A tryptophan sits in a loop at this binding site, between a helix bearing charged side chains and a stretch rich in alanine and proline. The target is a bacterial bifunctional deaminase-reductase C-terminal domain-containing protein from unclassified Candidatus Saccharibacteria.

Target sequence: MTKIIAYIATSLDGYVAGVDDDLSWLDPYNDVEYGFDAFVATLGVEIFGRRTYDILAERGWLNSHNLPTYVLSSSRPEAAPPLDMDVEFIKAPLEVVIEKARQRTDKDIWVSGGGNVIQQFLNAGLIDELVLSIIPVTLGGGVRLFQEGQPSHQLTLVKSETFDRGLIQLTYMPAR

The binder is a 78-residue minibinder that meets the target with two helices.

Starting binder: NEEKKEIKRILRRILFYLQKIHPALYKPLKARIKLAKENGDEEGAEKLKKELQEIQQVHYKMMKIVMEMMKEVRKLKN

The two are predicted to dock like this:
């Protein structure tokens, strides 16, 4: 059965991006082997929000994994996506987006961000696994992984692993 | 081996430069598009949007090439 996997890096203090969508705090960890390639090989579709799309476009990371992509947005970017990127910009209930994704693939579905999108999927009970790569840095500000004022969720730790330079990867499942 | 390590190092350096070059081209163009639209210059905005997409497409192709080279290097034996 296809899994819906939230897989994202976070600072130790819970941010997915610094102020002004800064991602430079990730740069020192580019060459740490933490299983990302193996994870990507299990995927058939990627889902992320419009803010994430804009960040990826600006940083030059669009379509890095050659995955069919759904971008949660009612509007389109100023510059058209790369010509061979399989992308759809969609404003629909999350269950509809997932159904569209499942019709495209028997592989797993990656909810890659941002934090608000992951929060929405979690609140809707649509996350099967939450995989966090914790970077050993505190940012003190920026874009939160989890939003304030949201429902709480009980999680069960199913895997933990440490890597070079203090990177820790945690896999959680929602408590059922 | 040392050849494989050197090739990997060179490829990582190229990726570093690509990551620096792209936003340095992308950000000013995006700002110029915004200004052209604010000034009612729709023709200028459309020309700049095409330029931005071309920069995006070229960068995507370069990233794809480097990633393929990284895959080939991983297959190399000492």
């Amino acid at each position: 059965m296809t899994k819906i996997i939230a897989y994202i890096a976070t600072s130790l203090d819970g941010y997915v991006a610094g102020v002004d969508d800064d991602l430079s705090w990730l740069d020192p960890y580019n060459d740490v082997e933490y299983g990302f390639d193996a994870f990507v090989a299990t995927l058939g579709v990627e889902i992320f929000g419009r803010r994430t799309y804009d960040i990826l476009a600006e940083r030059g990371w669009l379509n890095s994994h050659n995955l069919p992509t759904y971008v949660l947005s009612s509007s389109r970017p100023e510059a058209a996506p790369p010509l061979d990127m399989d992308v759809e910009f969609i404003k629909a209930p999350l269950e509809v987006v997932i159904e569209k994704a499942r019709q495209r693939t028997d592989k797993d579905i990656w909810v890659s961000g941002g934090g608000n999108v992951i929060q929405q999927f979690l609140n809707a009970g649509l996350i099967d696994e939450l995989v966090l790569s914790i970077i050993p840095v505190t940012l003190g500000g920026g874009v939160r992984l989890f939003q304030e004022g949201q429902p709480s969720h009980q999680l069960t730790l199913v895997k933990s692993e440490t890597f070079d330079r203090g990177l820790i990867q945690l896999t959680y499942m929602p408590a059922r | 081996n040392e050849e494989k390590k050197e090739i990997k190092r060179i490829l990582r350096r190229i990726l570093f430069y690509l990551q620096k070059i792209h936003p340095a081209l992308y950000k000013p163009l995006k700002a110029r598009i915004k200004l052209a639209k604010e000034n009612g210059d729709e023709e200028g905005a459309e020309k700049l949007k095409k330029e931005l997409q071309e920069i995006q497409q070229v960068h995507y192709k370069m990233m794809k090439i480097v990633m393929e080279m990284m895959k080939e290097v991983r297959k190399l034996k000492n």

All structures and effects here come from comparing computer predictions of the complex, and none is measured. Each design makes one change to the parent sequence, meaning the best binder found up to that point.

## Design 1: Q56E

Gln56, on the binder's second helix, lies against target Leu62 and Pro82 and hydrogen-bonds to the backbone of Ala80. What does Q56E do?

Computed binding goes down, so the change is dropped. Glu56 only grazes target Ala79, Ala80 and Pro82, and the hydrogen bond is gone. A negative charge is probably a poor match for this largely nonpolar patch.

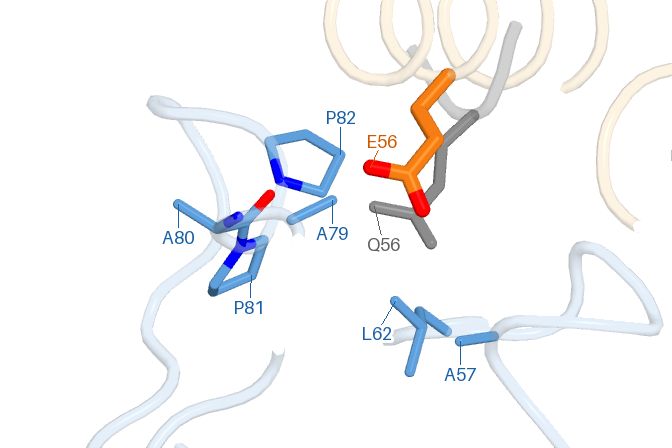
Q56E near target Leu62, Ala80 and Pro82, with the old side chain in gray, the new one in orange and target residues in blue. Each close-up shows one of several predicted models, with close polar atoms joined by dashes; the text counts only contacts that most of the models share.

## Design 2: Y60E

Further along that helix, binder Tyr60 hydrogen-bonds to target Asn63 and packs against it, Pro82 and Asp84. How does Y60E compare?

Predicted affinity decreases, and tyrosine stays. Glu60 still bonds to Asn63, but it loses the packing against Pro82 and brings a negative charge close to Asp84. Both the missing ring and charge repulsion may contribute.

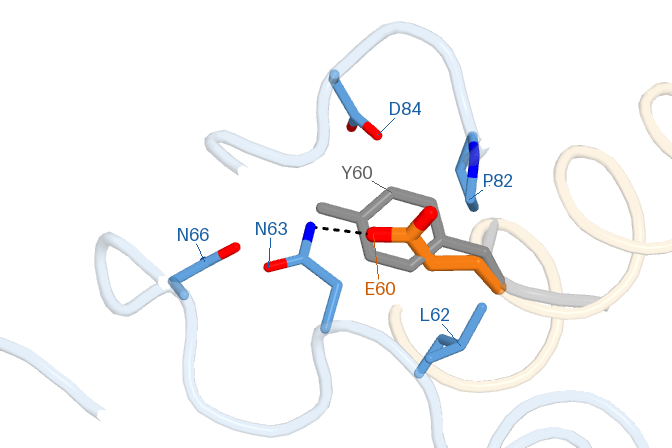
Y60E beside target Asn63, Pro82 and Asp84.

## Design 3: M63Q

Binder Met63, also on the second helix, just brushes target Gly60. What follows from M63Q?

Computed binding goes up, and this design becomes the parent sequence. Gln63 hardly touches Gly60 either, so its own contacts do not explain the gain. Binder Tyr60, however, now reaches target Met85 and the backbone of Trp61, while other contacts fade. The benefit may be indirect.

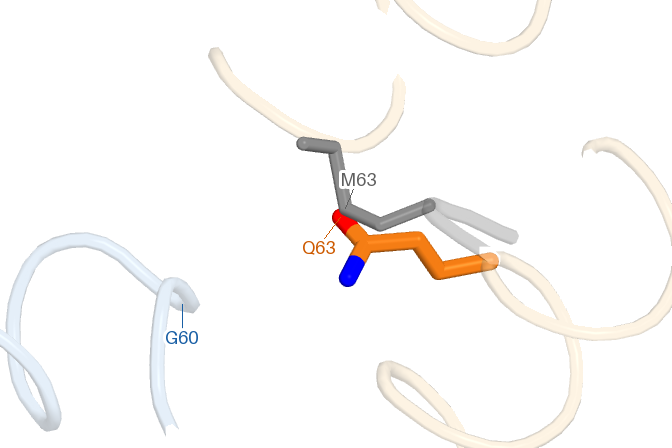
M63Q next to target Gly60.

## Design 4: Q53F

In the new parent sequence, Gln53 of the second helix rests on target Ala79. How does an aromatic ring fare here, with Q53F?

The design is set aside because predicted affinity decreases. Phe53 packs against target Ala80 and Leu83, while binder Tyr60 loses Met85. The bulky ring may disturb how this loop sits, though the contacts give no clear cause.

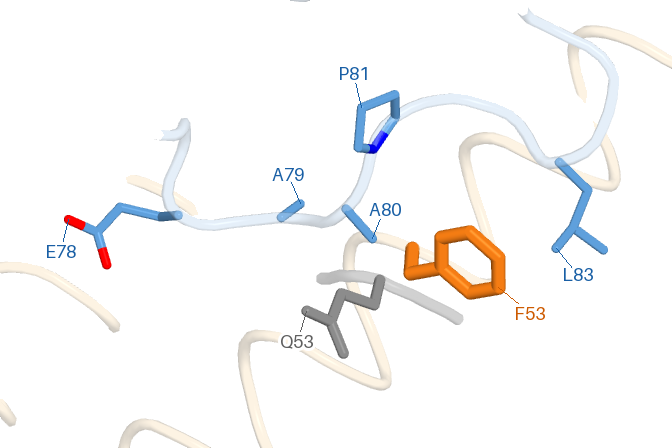
Q53F alongside target Ala79, Ala80 and Leu83.

## Design 5: Y60F

Binder Tyr60 now packs against target Gly60, Leu62, Pro82 and Met85, and hydrogen-bonds to the backbone of Trp61 and Leu62. What happens when Y60F removes its hydroxyl?

Down goes computed binding, and tyrosine is again retained. Phe60 holds on to Pro82 alone. Taken with Y60E, this suggests that the position needs both a ring for packing and an uncharged polar tip for hydrogen bonding.

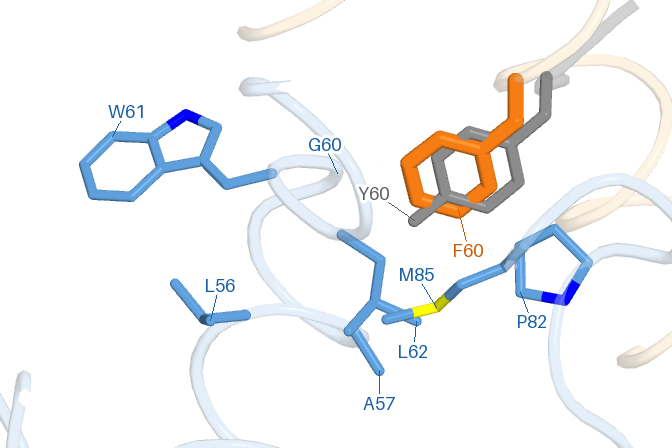
Y60F among target Trp61, Leu62, Pro82 and Met85.

## Design 6: R74F

Arg74, late in the binder's second helix, initially forms a salt bridge with target Asp37 but has no steady partner in the parent sequence. Does R74F make a difference?

Predicted affinity is about the same, and the change is not kept. Phe74 finds no lasting contact either, which suggests that this position contributes little.

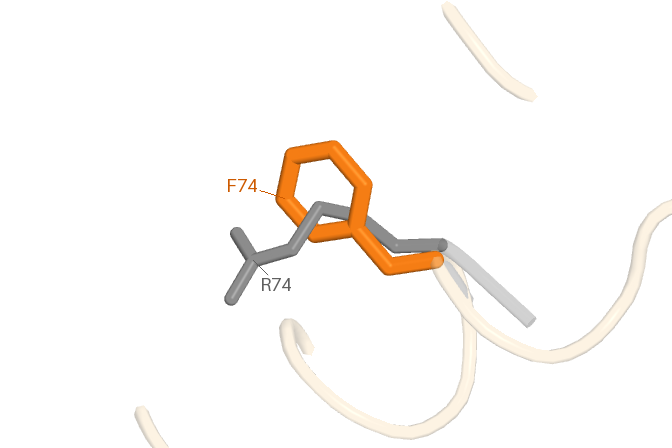
R74F, with the old binder laid onto the new pose and no target residue close enough to draw.

## Design 7: H22L

On the binder's first helix, His22 hydrogen-bonds to the backbone of target Ala57 and lies against Arg59 and Gly60. What is the effect of H22L?

Computed binding goes down, so histidine remains. Leu22 makes no steady contact and the binder shifts, separating its Tyr26 from target Ala57 and its Lys27 from Glu58. Leucine's side chain cannot form hydrogen bonds, so the helix has probably lost an anchor.

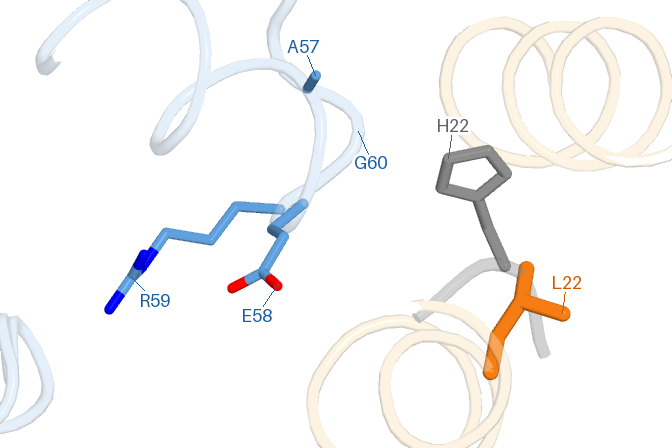
H22L near target Ala57, Arg59 and Gly60.

## Design 8: K49R

Lys49, on the binder's second helix, leans on target Glu78. How does K49R, another positive side chain, compare?

Predicted affinity holds roughly steady, leaving the parent sequence in place. Arg49 packs against Glu78 and forms a salt bridge with it, as lysine does in the starting binder. Either residue seems to suit this acidic neighbor.

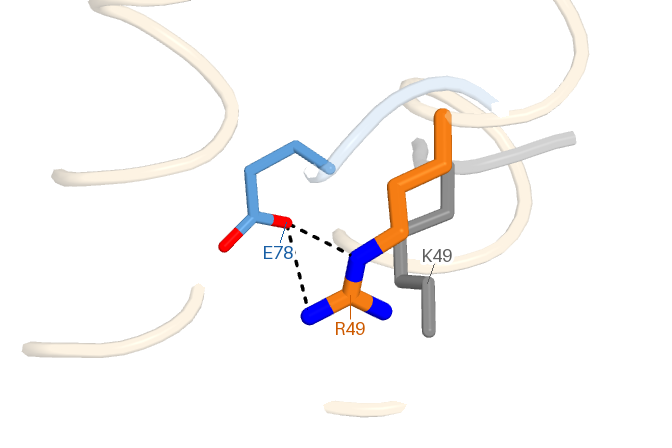
K49R facing target Glu78.

## Design 9: Y26N

Binder Tyr26, a turn beyond His22, covers target Ala57 and Glu58. What comes of Y26N?

Computed binding goes down sharply, and the change is discarded. The prediction no longer places the binder with confidence, so no new contacts can be described. Small, polar asparagine probably cannot replace the broad surface that the ring lays against the target helix.

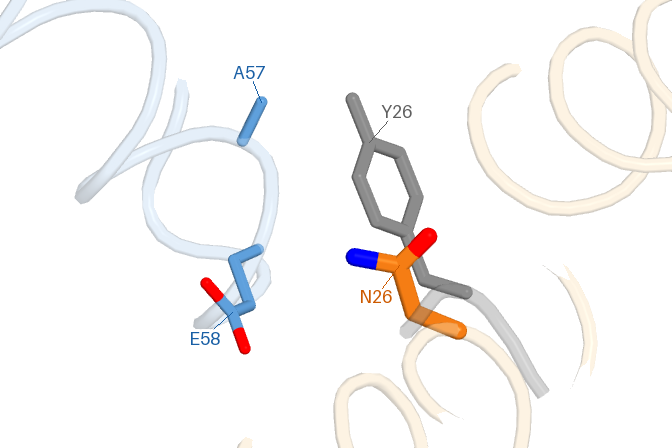
Y26N with target Ala57 and Glu58.

## Design 10: Q56M

In the parent sequence, binder Gln56 still hydrogen-bonds to the backbone of target Ala80. What does the nonpolar side chain of Q56M do?

Predicted affinity barely moves, and glutamine stays. Met56 gives up the hydrogen bond and packs against target Pro82. Since methionine is tolerated, the trouble with Q56E is more likely its charge than the lost bond alone.

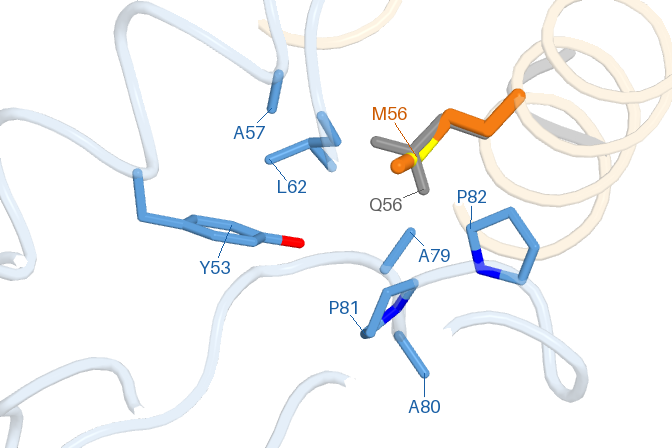
Q56M near target Ala80 and Pro82.

## Design 11: L76A

Leu76 lies in the binder's tail, with no stable contact to the target. Does shortening it through L76A matter?

Computed binding is essentially unchanged, so the parent sequence stands. Ala76 also stays clear of the target, which likely explains the indifference.

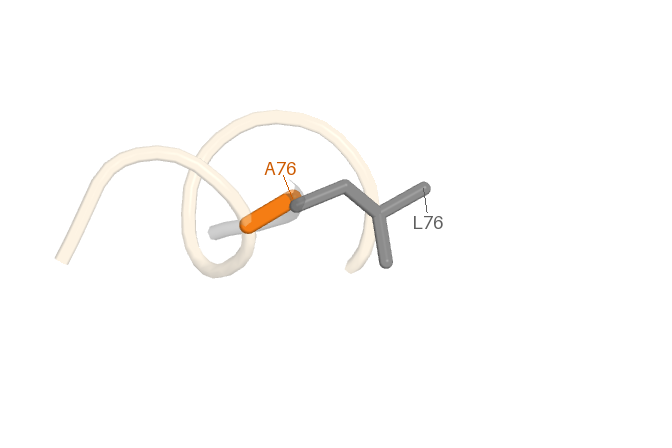
L76A, with the old binder laid onto the new pose and no target residue near enough to show.

## Design 12: P23S

Pro23, in the binder's first helix, only skims target Glu58. How does P23S turn out?

Predicted affinity increases, and the change joins M63Q in the parent sequence. Ser23 itself just grazes target Glu58 and Arg59. Nearby, binder Lys30 takes over from Lys27 in a salt bridge with Glu58, and binder Gln19 packs against Trp61. Proline restricts the backbone, so replacing it may let the helix settle differently.

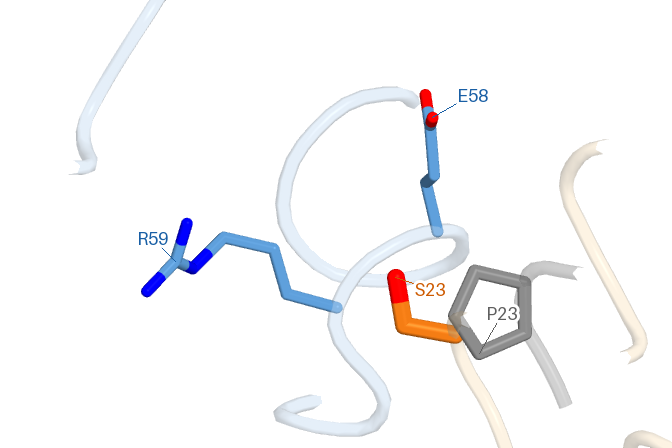
P23S beside target Glu58 and Arg59.

## Design 13: F16Y

Binder Phe16, earlier in the first helix, makes glancing contact with target Asn30. What does the added hydroxyl of F16Y bring?

Computed binding stays about level, and the change is left behind. Tyr16 has no consistent contact with the target, so its hydroxyl apparently finds no partner.

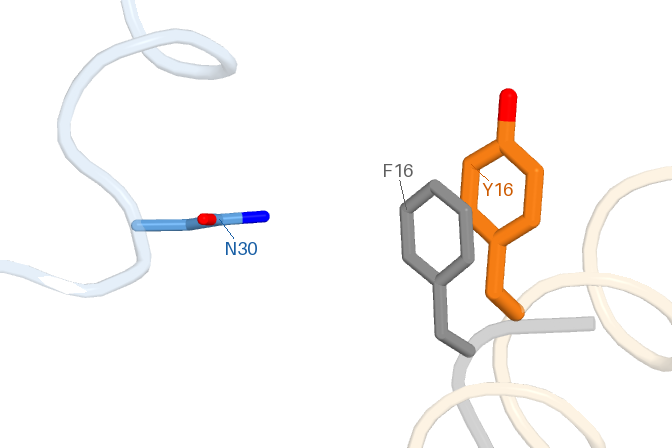
F16Y near target Asn30.

## Design 14: H22T

Binder His22 continues to hydrogen-bond to the backbone of target Ala57 and to touch Gly60. How does a small polar residue fare, in H22T?

There is a large decrease in predicted affinity, and histidine is kept. Thr22 still packs against Gly60 but makes no bond to Ala57. Leucine also lacks that bond, so the position seems to need a hydrogen-bond donor with the reach and shape of histidine.

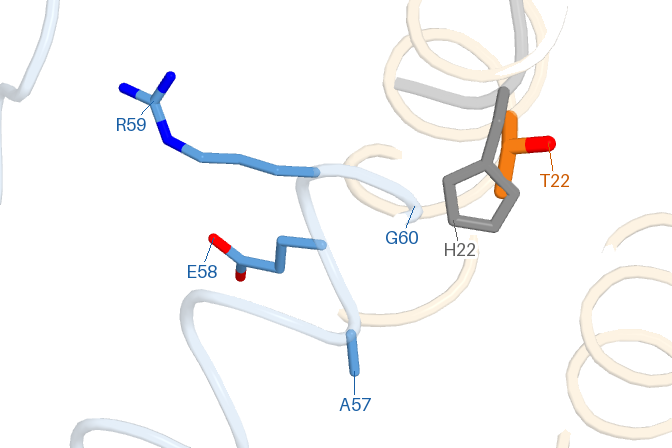
H22T near target Ala57 and Gly60.

## Design 15: Q19R

Gln19, on the binder's first helix, rests against target Trp61. What happens with Q19R?

Computed binding goes up, and the change is carried forward. Arg19 keeps the Trp61 contact, packs against Gly60, and hydrogen-bonds to the Gly60 backbone and to Ser64. Binder Gln63 also gains a bond to Ser64. Arginine's length and hydrogen-bonding tip probably let it lie along the tryptophan while reaching the loop's polar groups.

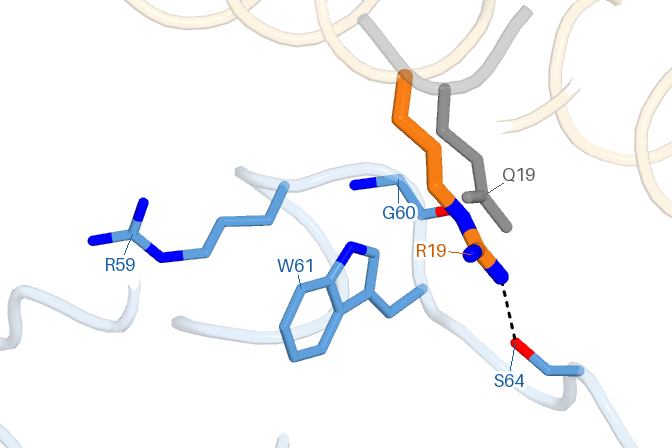
Q19R among target Gly60, Trp61 and Ser64.

## What this target wants from a binder

The best design carries Q19R+P23S+M63Q. Its predicted affinity is far above that of the starting binder, and its interface is modelled with confidence.

Final binder: NEEKKEIKRILRRILFYLRKIHSALYKPLKARIKLAKENGDEEGAEKLKKELQEIQQVHYKMQKIVMEMMKEVRKLKN

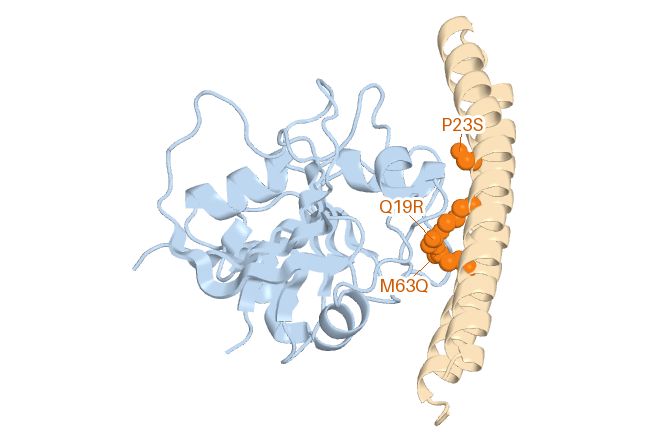
The final complex, with the target in pale blue, the binder in pale orange and side chains that differ from the start as orange spheres.

On the binder's first helix, the predictions favor His22 bonding to the target's Ala57 backbone, Tyr26 covering Ala57 and Glu58, and Arg19 reaching across Gly60, Trp61 and Ser64. Serine is preferred to proline at binder position 23.

On the second helix, they favor Tyr60, complete with ring and hydroxyl, which in the final model meets target Asn63, Pro82, Asp84 and Met85. Binder position 63 does better with glutamine, which ends up bonded to target Ser64 and the Leu62 backbone. Position 56 accepts uncharged glutamine or methionine. Positive side chains complement the target's acids, with binder Lys27 and Lys30 at Glu58 and Lys37 and Lys49 at Glu78, although of these only position 49 is varied. Binder positions 16, 74 and 76 tolerate the changes tried, even though Arg74 meets target Asp37 again in the final model.

The predictions argue against glutamate at binder position 56 or 60, phenylalanine at 53 or 60, and leucine at 22. Above all, they disfavor trading the rings of His22 and Tyr26 for small polar side chains.